Designing a nanobody against a bacterial peptidase C-terminal domain protein

The target was a protein from Pseudomonadota containing an archaeal/bacterial peptidase C-terminal domain, and the sequence used may represent just one domain of it.

Target sequence: MIKSLTVSMAMLALVAPALAQDGIRIVAVQFARGASSAAMKGSIKGDEAVDYTVRVRAGQTLTVRLTTGNRSGYFNVTAPGADVAIFNGSISGKRFSVTIPSTGTYVVRVYLMRNAARRNDTANYTLNVAIL

Starting nanobody, 118 residues: EVQLVESGGGLVQPGGSLRLSCAASDYIFSKSNMGWYRQAPGKGREFVAAILSSGTAFYADSVKGRFTISRDNSKNTVYLQMNSLRAEDTAVYYCAANRNSKHGYVYWGQGTQVTVSS

Structure prediction before any mutation:
């Protein structure tokens, strides 16, 4: 008799592709038990982007590296409470390593530079995130 | 139209110090995270340090403990104090402002040369 909750949860899971229509999908970075790093494979095309969220405590070092065959694939890092990136990969390349001064959720956005995005390029990538 | 002006670069011996300054317009300064980037020969621009409007500072691991970023909001100026300089710090140093309007929307200064050489 009570089916509505199950259908609602299934409908929410199916709505996840609607987030991809904005070109921005959200993925929480998870580390295996005892691990301090994670490698995440992904693919973006055109103006798509993926936001990787990672919880970091003050005093920890956040390291991010992007490996991709598409030279126009980059990432930005945004600090908690900030409206703009503290690191812009389209300028500084594909590695970021910073000891974090403020505990919170940091956002690593993987994207294609504007010209490559306009050409509807595809980037297949591996994003490596480490907290040391 | 560039509205960031760097100064303070020069030639210094290993172990020495330099202080870089970057003057910005009210428009750029009030709405931006301020930062320093550097470019060595044959390399792309590399992140050095950033400072939020709150005063919170972020440093690349290669410079942490040696470099200090600061801002003086009354003068719309950002500083980079560089201590214990090494040969690998040789680069053109750029002041940058990242505005909230778009990712990758960055104002740049023209750069100031820092050369660490004995």
């Amino acid at each position: 008799m009570i089916k509505s909750l199950t259908v609602s949860m299934a409908m929410l899971a199916l709505v996840a592709p609607a987030l991809a229509q904005d070109g921005i999908r959200i993925v929480a970075v998870q580390f295996a038990r005892g691990a301090s790093s994670a490698a995440m494979k992904g693919s973006i095309k055109g103006d798509e982007a993926v936001d990787y969220t990672v919880r970091v405590r003050a005093g920890q070092t956040l390291t991010v590296r992007l490996t991709t065959g598409n030279r126009s694939g980059y990432f930005n890092v945004t600090a908690p409470g900030a409206d703009v990136a503290i690191f812009n990969g389209s300028i500084s390349g594909k590695r970021f390593s910073v000891t974090i001064p403020s505990t919170g959720t940091y956002v690593v956005r993987v994207y294609l530079m504007r010209n490559a995005a306009r050409r509807n390029d595809t980037a297949n990538y591996t994003l490596n995130v480490a907290i040391l | 139209e560039v509205q960031l002006v760097e100064s303070g670069g020069g030639l210094v011996q290993p172990g020495g110090s330099l202080r870089l300054s970057c003057a910005a317009s009210d428009y750029i300064f009030s709405k931006s995270n301020m930062g320093w980037y550097r470019q060595a020969p044959g390399k792309g621009r590399e992140f050095v340090a950033a400072i939020l409007s709150s005063g919170t500072a972020f440093y690349a691991d290669s410079v942490k403990g040696r470099f200090t970023i600061s801002r003086d909001n009354s003068k719309n100026t950002v500083y980079l104090q560089m201590n214990s300089l090494r040969a690998e710090d040789t680069a053109v140093y750029y002041c940058a402002a990242n505005r909230n309007s778009k990712h990758g929307y960055v104002y740049w200064g023209q750069g100031t040369q820092v050369t660490v050489s004995s």

The site centered on a largely hydrophobic stretch of the target, including V84, I86, F87 and I91, together with V98 and P101. Polar and charged target residues such as D47, D83, N88, T99, R109 and R114 also lay in the site. The starting nanobody met this surface with its three CDR loops and part of its framework. Numbering is sequential along each chain and follows no antibody scheme.

All structures and changes in binding described here were computed, and none was measured. Each mutant was made from the parent sequence, meaning the best design up to that point.

1. With V106T, the binder was predicted to grip the target about as well as the starting sequence did. In CDR3, the valine had rested against target I91, whereas the similarly sized threonine formed a hydrogen bond to target N88. Trading a hydrophobic contact for a polar one apparently came out even, and the valine was kept.

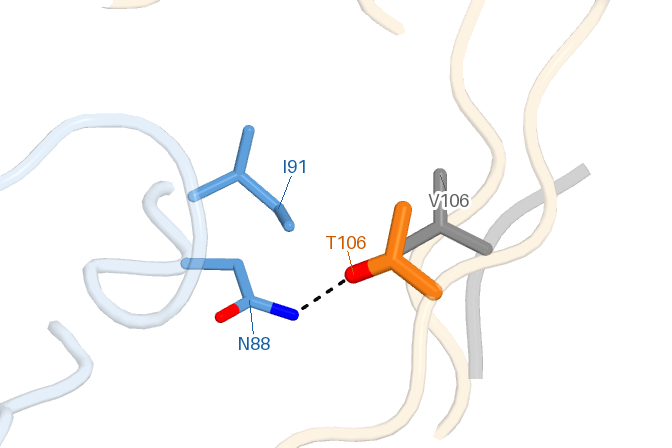
V106T near target N88 and I91, with the old side chain in gray, the new one in orange and target residues in blue. Dashes in these pictures mark polar contacts in a single prediction; the text counts only contacts that most of the models share.

2. Computationally, the binder carrying N33W bound less favorably than the parent sequence. This CDR1 asparagine had lain against target V84 and hydrogen-bonded to its backbone. The tryptophan could not be placed reliably, so its contacts were uncertain, but a bulky ring may have been unable to reproduce that close polar fit. The substitution was dropped.

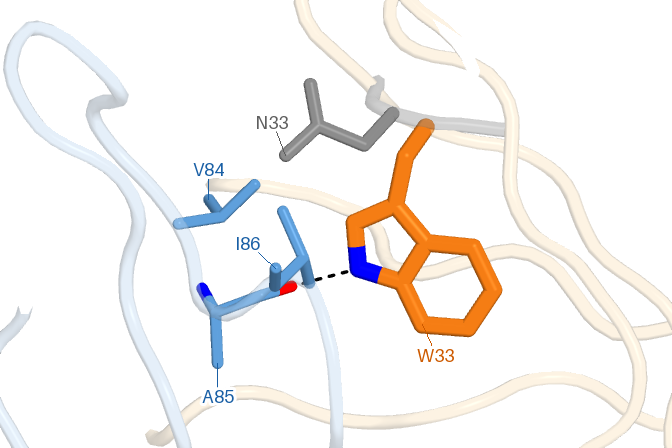
N33W beside target V84, A85 and I86.

3. Owing to N100K, the modelled complex strengthened. The CDR3 asparagine had leaned on target V84, while the longer, positively charged lysine found no consistent partner in this model. The contacts therefore did not explain the gain. This mutant became the parent sequence.

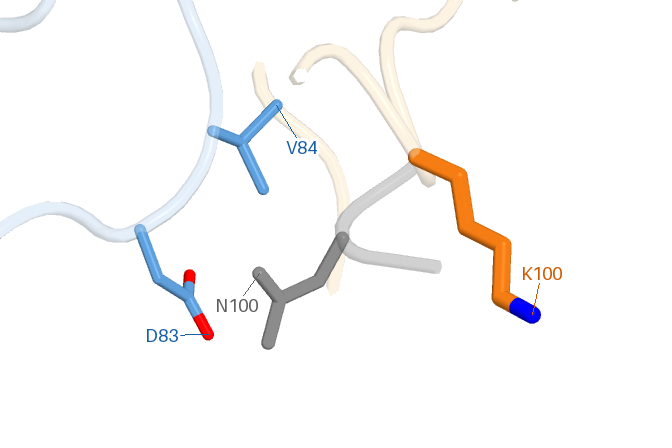
N100K near target D83 and V84.

4. With H103R, the binder was expected to hold the target more tightly. In the parent sequence, this CDR3 histidine only grazed target Y111. The arginine formed a salt bridge with target D47, lay against Y111, M113 and R114, and hydrogen-bonded to the backbone of L112, while its own backbone bonded to target N76. Binder K102 also gained a backbone hydrogen bond to target R109. Arginine's reach and charge seemed to outweigh the loss of contacts from binder F47 to target V98 and from binder G104 to target N88. H103R was carried forward.

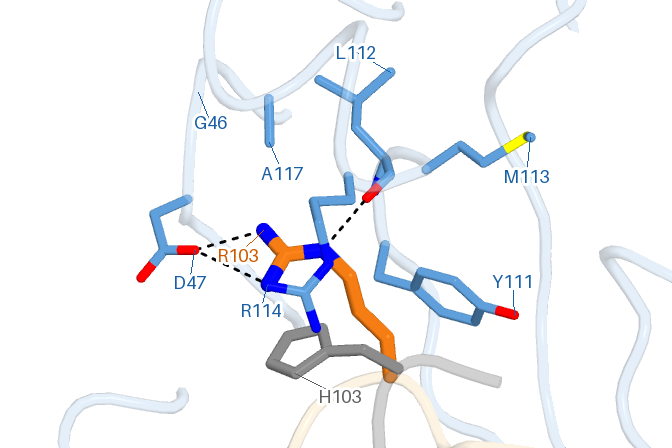
H103R among target D47, Y111, L112, M113 and R114.

5. The binder carrying K100N+Y105D, both in CDR3, was computed to bind less well than the parent sequence. Binder K100 by now rested on target D83, which the asparagine hardly reached. Position 105 exchanged a faint contact with target N88 for a salt bridge with target R114. However, binder K102 lost its packing on target D47 and its bond to R109, and binder R103 lost its bond to target N76. A new salt bridge thus did not guarantee a better interface, although neither substitution could be blamed separately. Both were discarded.

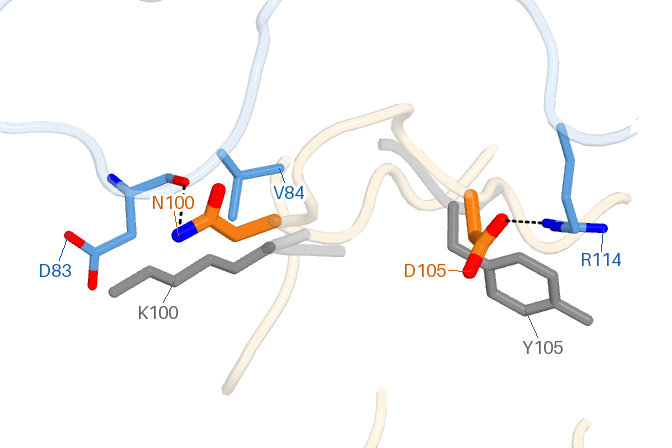
K100N+Y105D with target D83, V84 and R114.

6. Through L52I+N98I, the predicted complex grew stronger. Position 52 in CDR2 stayed at the margin, just brushing target I86. In CDR3, N98 had only skimmed the surface, but isoleucine settled against target V84, A85 and F87. Binder N33 gained packing on target A85 and binder G104 regained its backbone bond to target N88, while binder K102 lost its packing and salt bridge with target D47. Covering a hydrophobic patch was a plausible source of the gain, though this mutant did not separate the substitutions. Both entered the parent sequence.

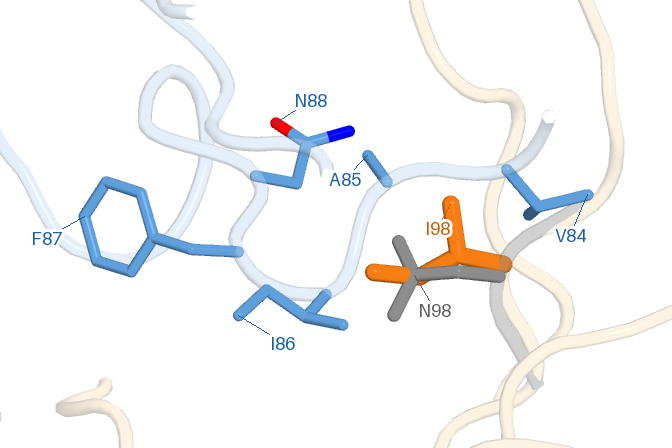
N98I against target V84, A85, I86, F87 and N88.

7. With A57G+Y59L, the binder's predicted grip improved. Both CDR2 positions made only glancing contact before and after, 57 with target P101 and 59 around target V98 and T99. Nearby in the framework, binder D61 gained a backbone-to-backbone hydrogen bond with target S97, and binder K64 gained a hydrogen bond to target T99. The smaller residues may have let this segment settle against the target strand. The pair was retained.

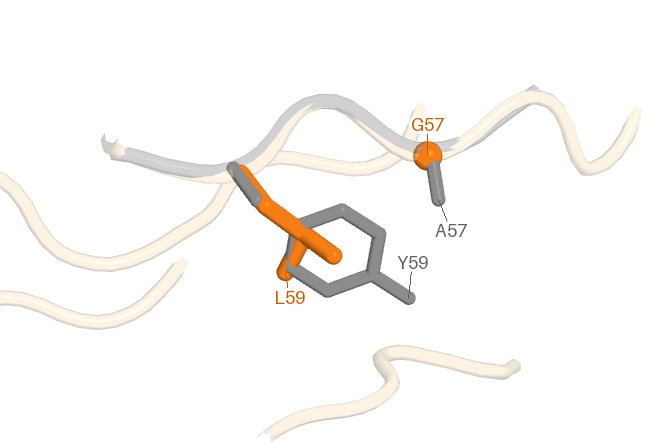
A57G+Y59L, with no target residue close enough to be drawn.

8. In the computation, the K100Q mutant bound less favorably than the parent sequence. The lysine had both packed against target D83 and formed a salt bridge with it. Glutamine touched target D83 and V84, and binder D61 gained contact with target V98, but the salt bridge was gone. This suggested that positive charge mattered more here than packing alone, and the lysine stayed.

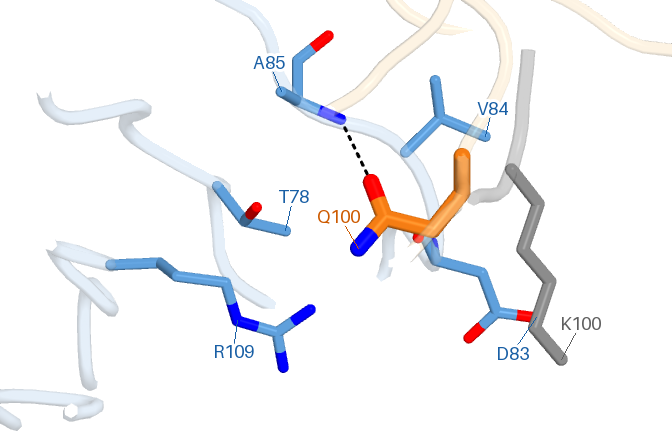
K100Q with target T78, D83, V84, A85 and R109.

9. Owing to A50L+I52T, the modelled complex weakened sharply. In CDR2, the small A50 had sat against target I86, while I52 lightly touched target P80, A82 and I86. Neither new side chain could be positioned with confidence. Leucine may have crowded a space suited to a methyl group, or threonine may have been too polar for its surroundings, but the cause remained unresolved. Neither was kept.

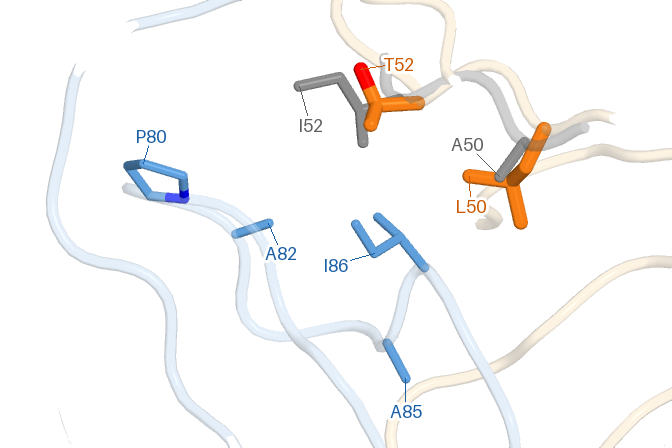
A50L+I52T near target P80, A82, A85 and I86.

10. With R103N, the binder was predicted to grip far more weakly. Asparagine preserved the backbone bond to target N76 and the contact with Y111, but lost the salt bridge to target D47, the bonds to N88 and L112, and the packing on R114. It was presumably too short to span this region, and it lacked the charge. New contacts from binder D61 to target V98 and binder I98 to target I86 did not compensate, so arginine remained.

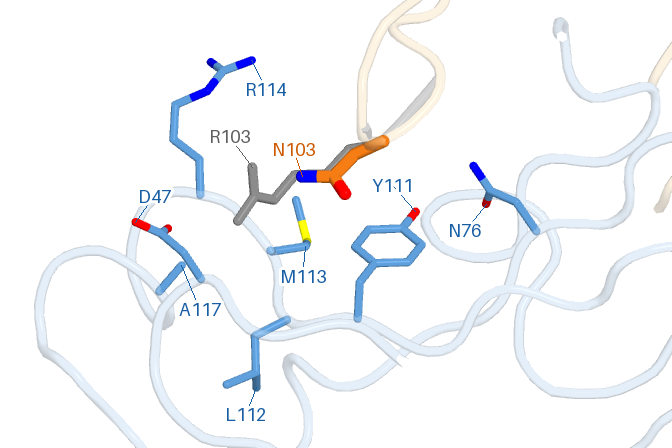
R103N among target D47, N76, Y111, L112 and R114.

11. Computationally, the reversion R103H bound less well than the parent sequence. Histidine kept the backbone bonds to target N76 and N88 and lay on Y111, but, being shorter and mostly neutral, seemed unable to engage target D47, L112 or R114. Binder N33 also lost packing on target A85, binder F47 its bond to target S92, and binder K100 its salt bridge with target D83. The reversion was not adopted.

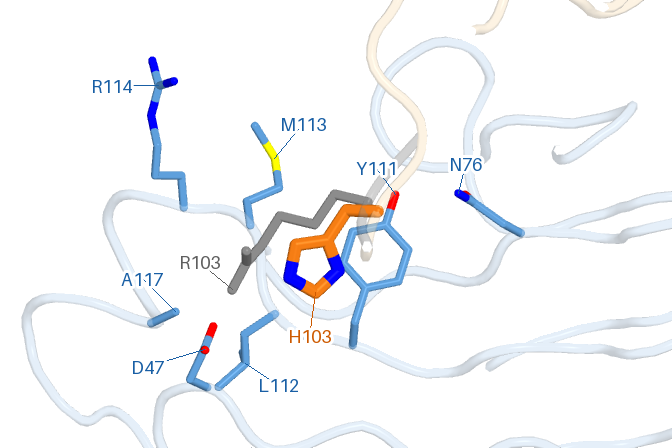
R103H with target D47, N76, Y111, L112 and R114.

12. As a result of I98N+K100N, the predicted complex became much weaker. Restoring these CDR3 asparagines left only faint contacts along target V84 to N88 and removed the salt bridge to target D83. Binder R103 also lost its hold on target N88 and R114. New hydrogen bonds from binder S101 to target R109 and binder Y105 to target R114 were apparently a poor exchange for hydrophobic packing and charge pairing together. The parent sequence was unchanged.

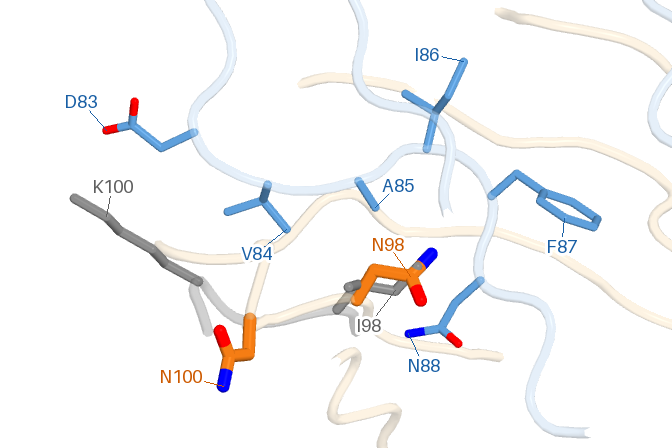
I98N+K100N along target D83 through N88.

13. With I98V, the binder was expected to hold the target less firmly. Valine still rested on target V84 and A85 but no longer reached F87. Because valine is also hydrophobic and branched, and only one carbon smaller, this mutant suggested that isoleucine's extra reach mattered. Isoleucine was retained.

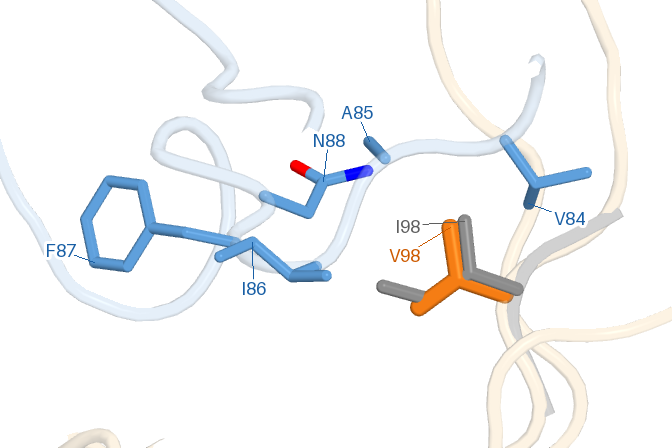
I98V beside target V84, A85 and F87.

14. The binder carrying R103Y was computed to bind less favorably than the parent sequence. Tyrosine preserved the backbone bonds to target N76 and N88 and the packing on Y111 and R114. However, it offered target D47 a neutral hydrogen bond in place of a salt bridge, and it lost the bond to the backbone of target L112. Those differences probably explained the loss, and the mutant was set aside.

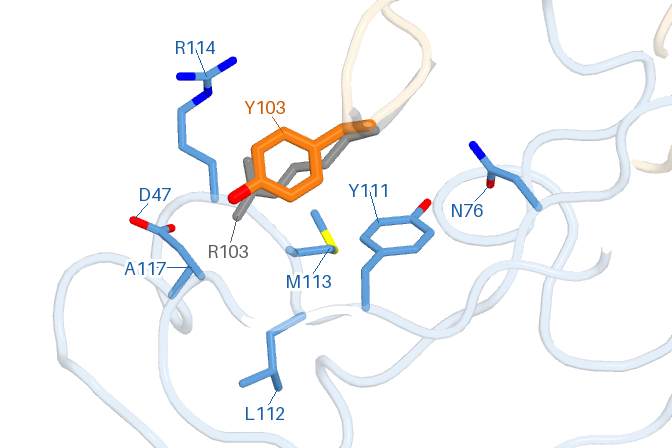
R103Y among target D47, Y111, L112 and R114.

15. Owing to R103F, the modelled complex weakened. Phenylalanine kept the backbone bonds to target N76 and N88 and lay against Y111, but the contacts with target D47, L112 and R114 disappeared, as did the bond from binder F47 to target S92. A nonpolar ring apparently could not stand in for arginine's charged, hydrogen-bonding tip. The parent sequence stood.

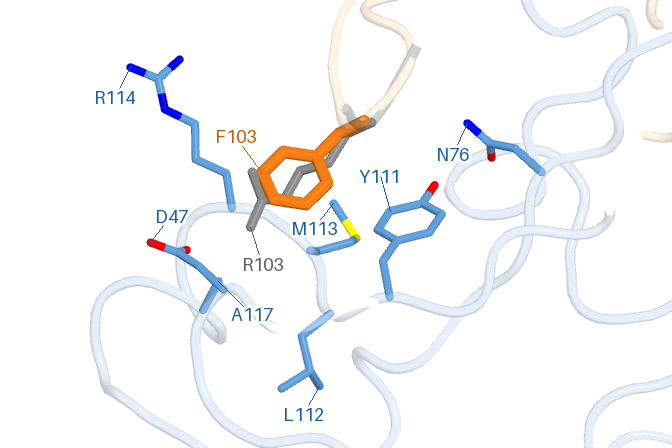
R103F near target D47, Y111, L112 and R114.

16. With L59W, the binder's predicted grip was far poorer. Leucine had only brushed target V98 and T99, and tryptophan did much the same while also grazing target S97, so the contacts did not explain the large loss. A bulky ring may have been hard to accommodate in this part of CDR2, which would fit the earlier gain from A57G+Y59L. Leucine stayed.

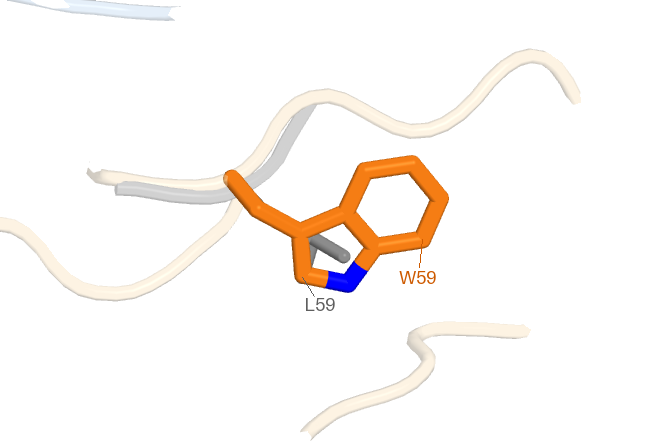
L59W, with no target residue near enough to be shown.

17. In the model, the K31Y+I98A mutant bound less well than the parent sequence. Position 31 in CDR1 scarcely reached target V84 with either side chain. Alanine at 98 lost target F87 and only skimmed V84 and A85, while binder N33 lost packing on target A85 and binder K100 let go of target D83. Shrinking position 98 was a likely cause, given I98V, though a contribution from K31Y could not be excluded. Both were dropped.

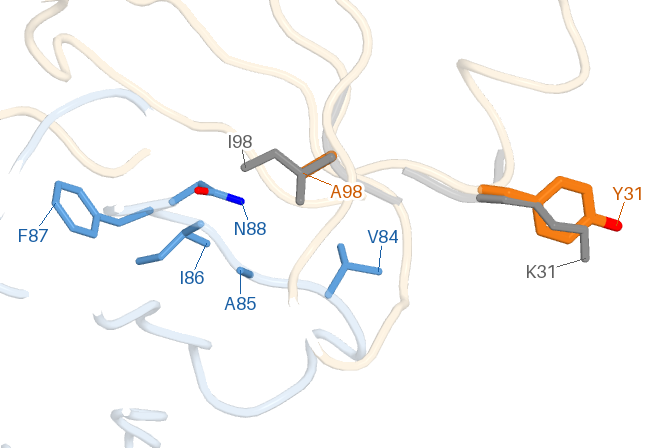
K31Y+I98A with target V84, A85, I86, F87 and N88.

18. Because of N33D, the predicted complex weakened greatly. Aspartate still lay against target V84 and A85 but lost the hydrogen bonds to their backbone, and binder K100 lost its salt bridge with target D83. Aspartate has nearly the shape of asparagine, yet it cannot donate a hydrogen bond to a backbone carbonyl, and its negative charge may have been unwelcome near target D83. Asparagine was kept.

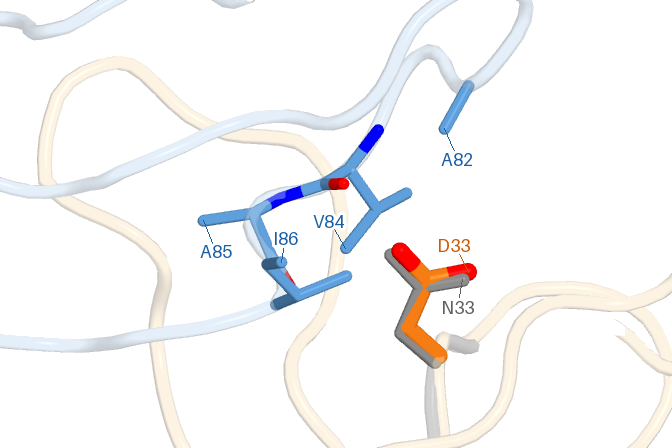
N33D beside target A82, V84, A85 and I86.

The best design overall was mutant 7, which carried L52I+A57G+Y59L+N98I+N100K+H103R. It was predicted to bind far better than the starting nanobody, and its interface was modelled with confidence.

Final sequence: EVQLVESGGGLVQPGGSLRLSCAASDYIFSKSNMGWYRQAPGKGREFVAAIISSGTGFLADSVKGRFTISRDNSKNTVYLQMNSLRAEDTAVYYCAAIRKSKRGYVYWGQGTQVTVSS

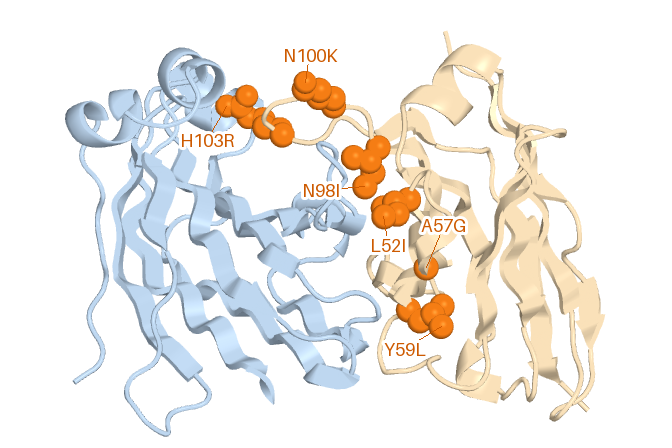
The whole final complex, with the target in pale blue, the binder in pale orange and the side chains that differ from the start as orange spheres.

Against this target, the predictions favored a CDR3 that combined hydrophobic packing with well-placed positive charge. Binder position 98 did best with isoleucine, long enough to cover target V84, A85 and F87. Position 100 did best with lysine facing target D83. Position 103 did best with arginine, which paired with target D47 while reaching Y111, L112 and R114. In CDR1, the predictions favored asparagine at 33, hydrogen-bonded to the target backbone.

Residues that were never varied supplied much of the remaining modelled interface. Binder Y37, R45 and W108 gathered around target I91, binder F47 lay on target F87, and binder F58 covered target I86, V98 and P101. Binder D61 and K64 bonded to the target strand bearing S97 and T99, and binder K102 joined in pairing with target D47.

In CDR2, the predictions favored glycine at 57 with leucine at 59, and alanine at 50 with isoleucine at 52, although that evidence came mostly from paired substitutions. They argued against tryptophan at binder position 33 or 59, aspartate at 33, a shorter or polar side chain at 98, and any loss of positive charge at 100 or 103.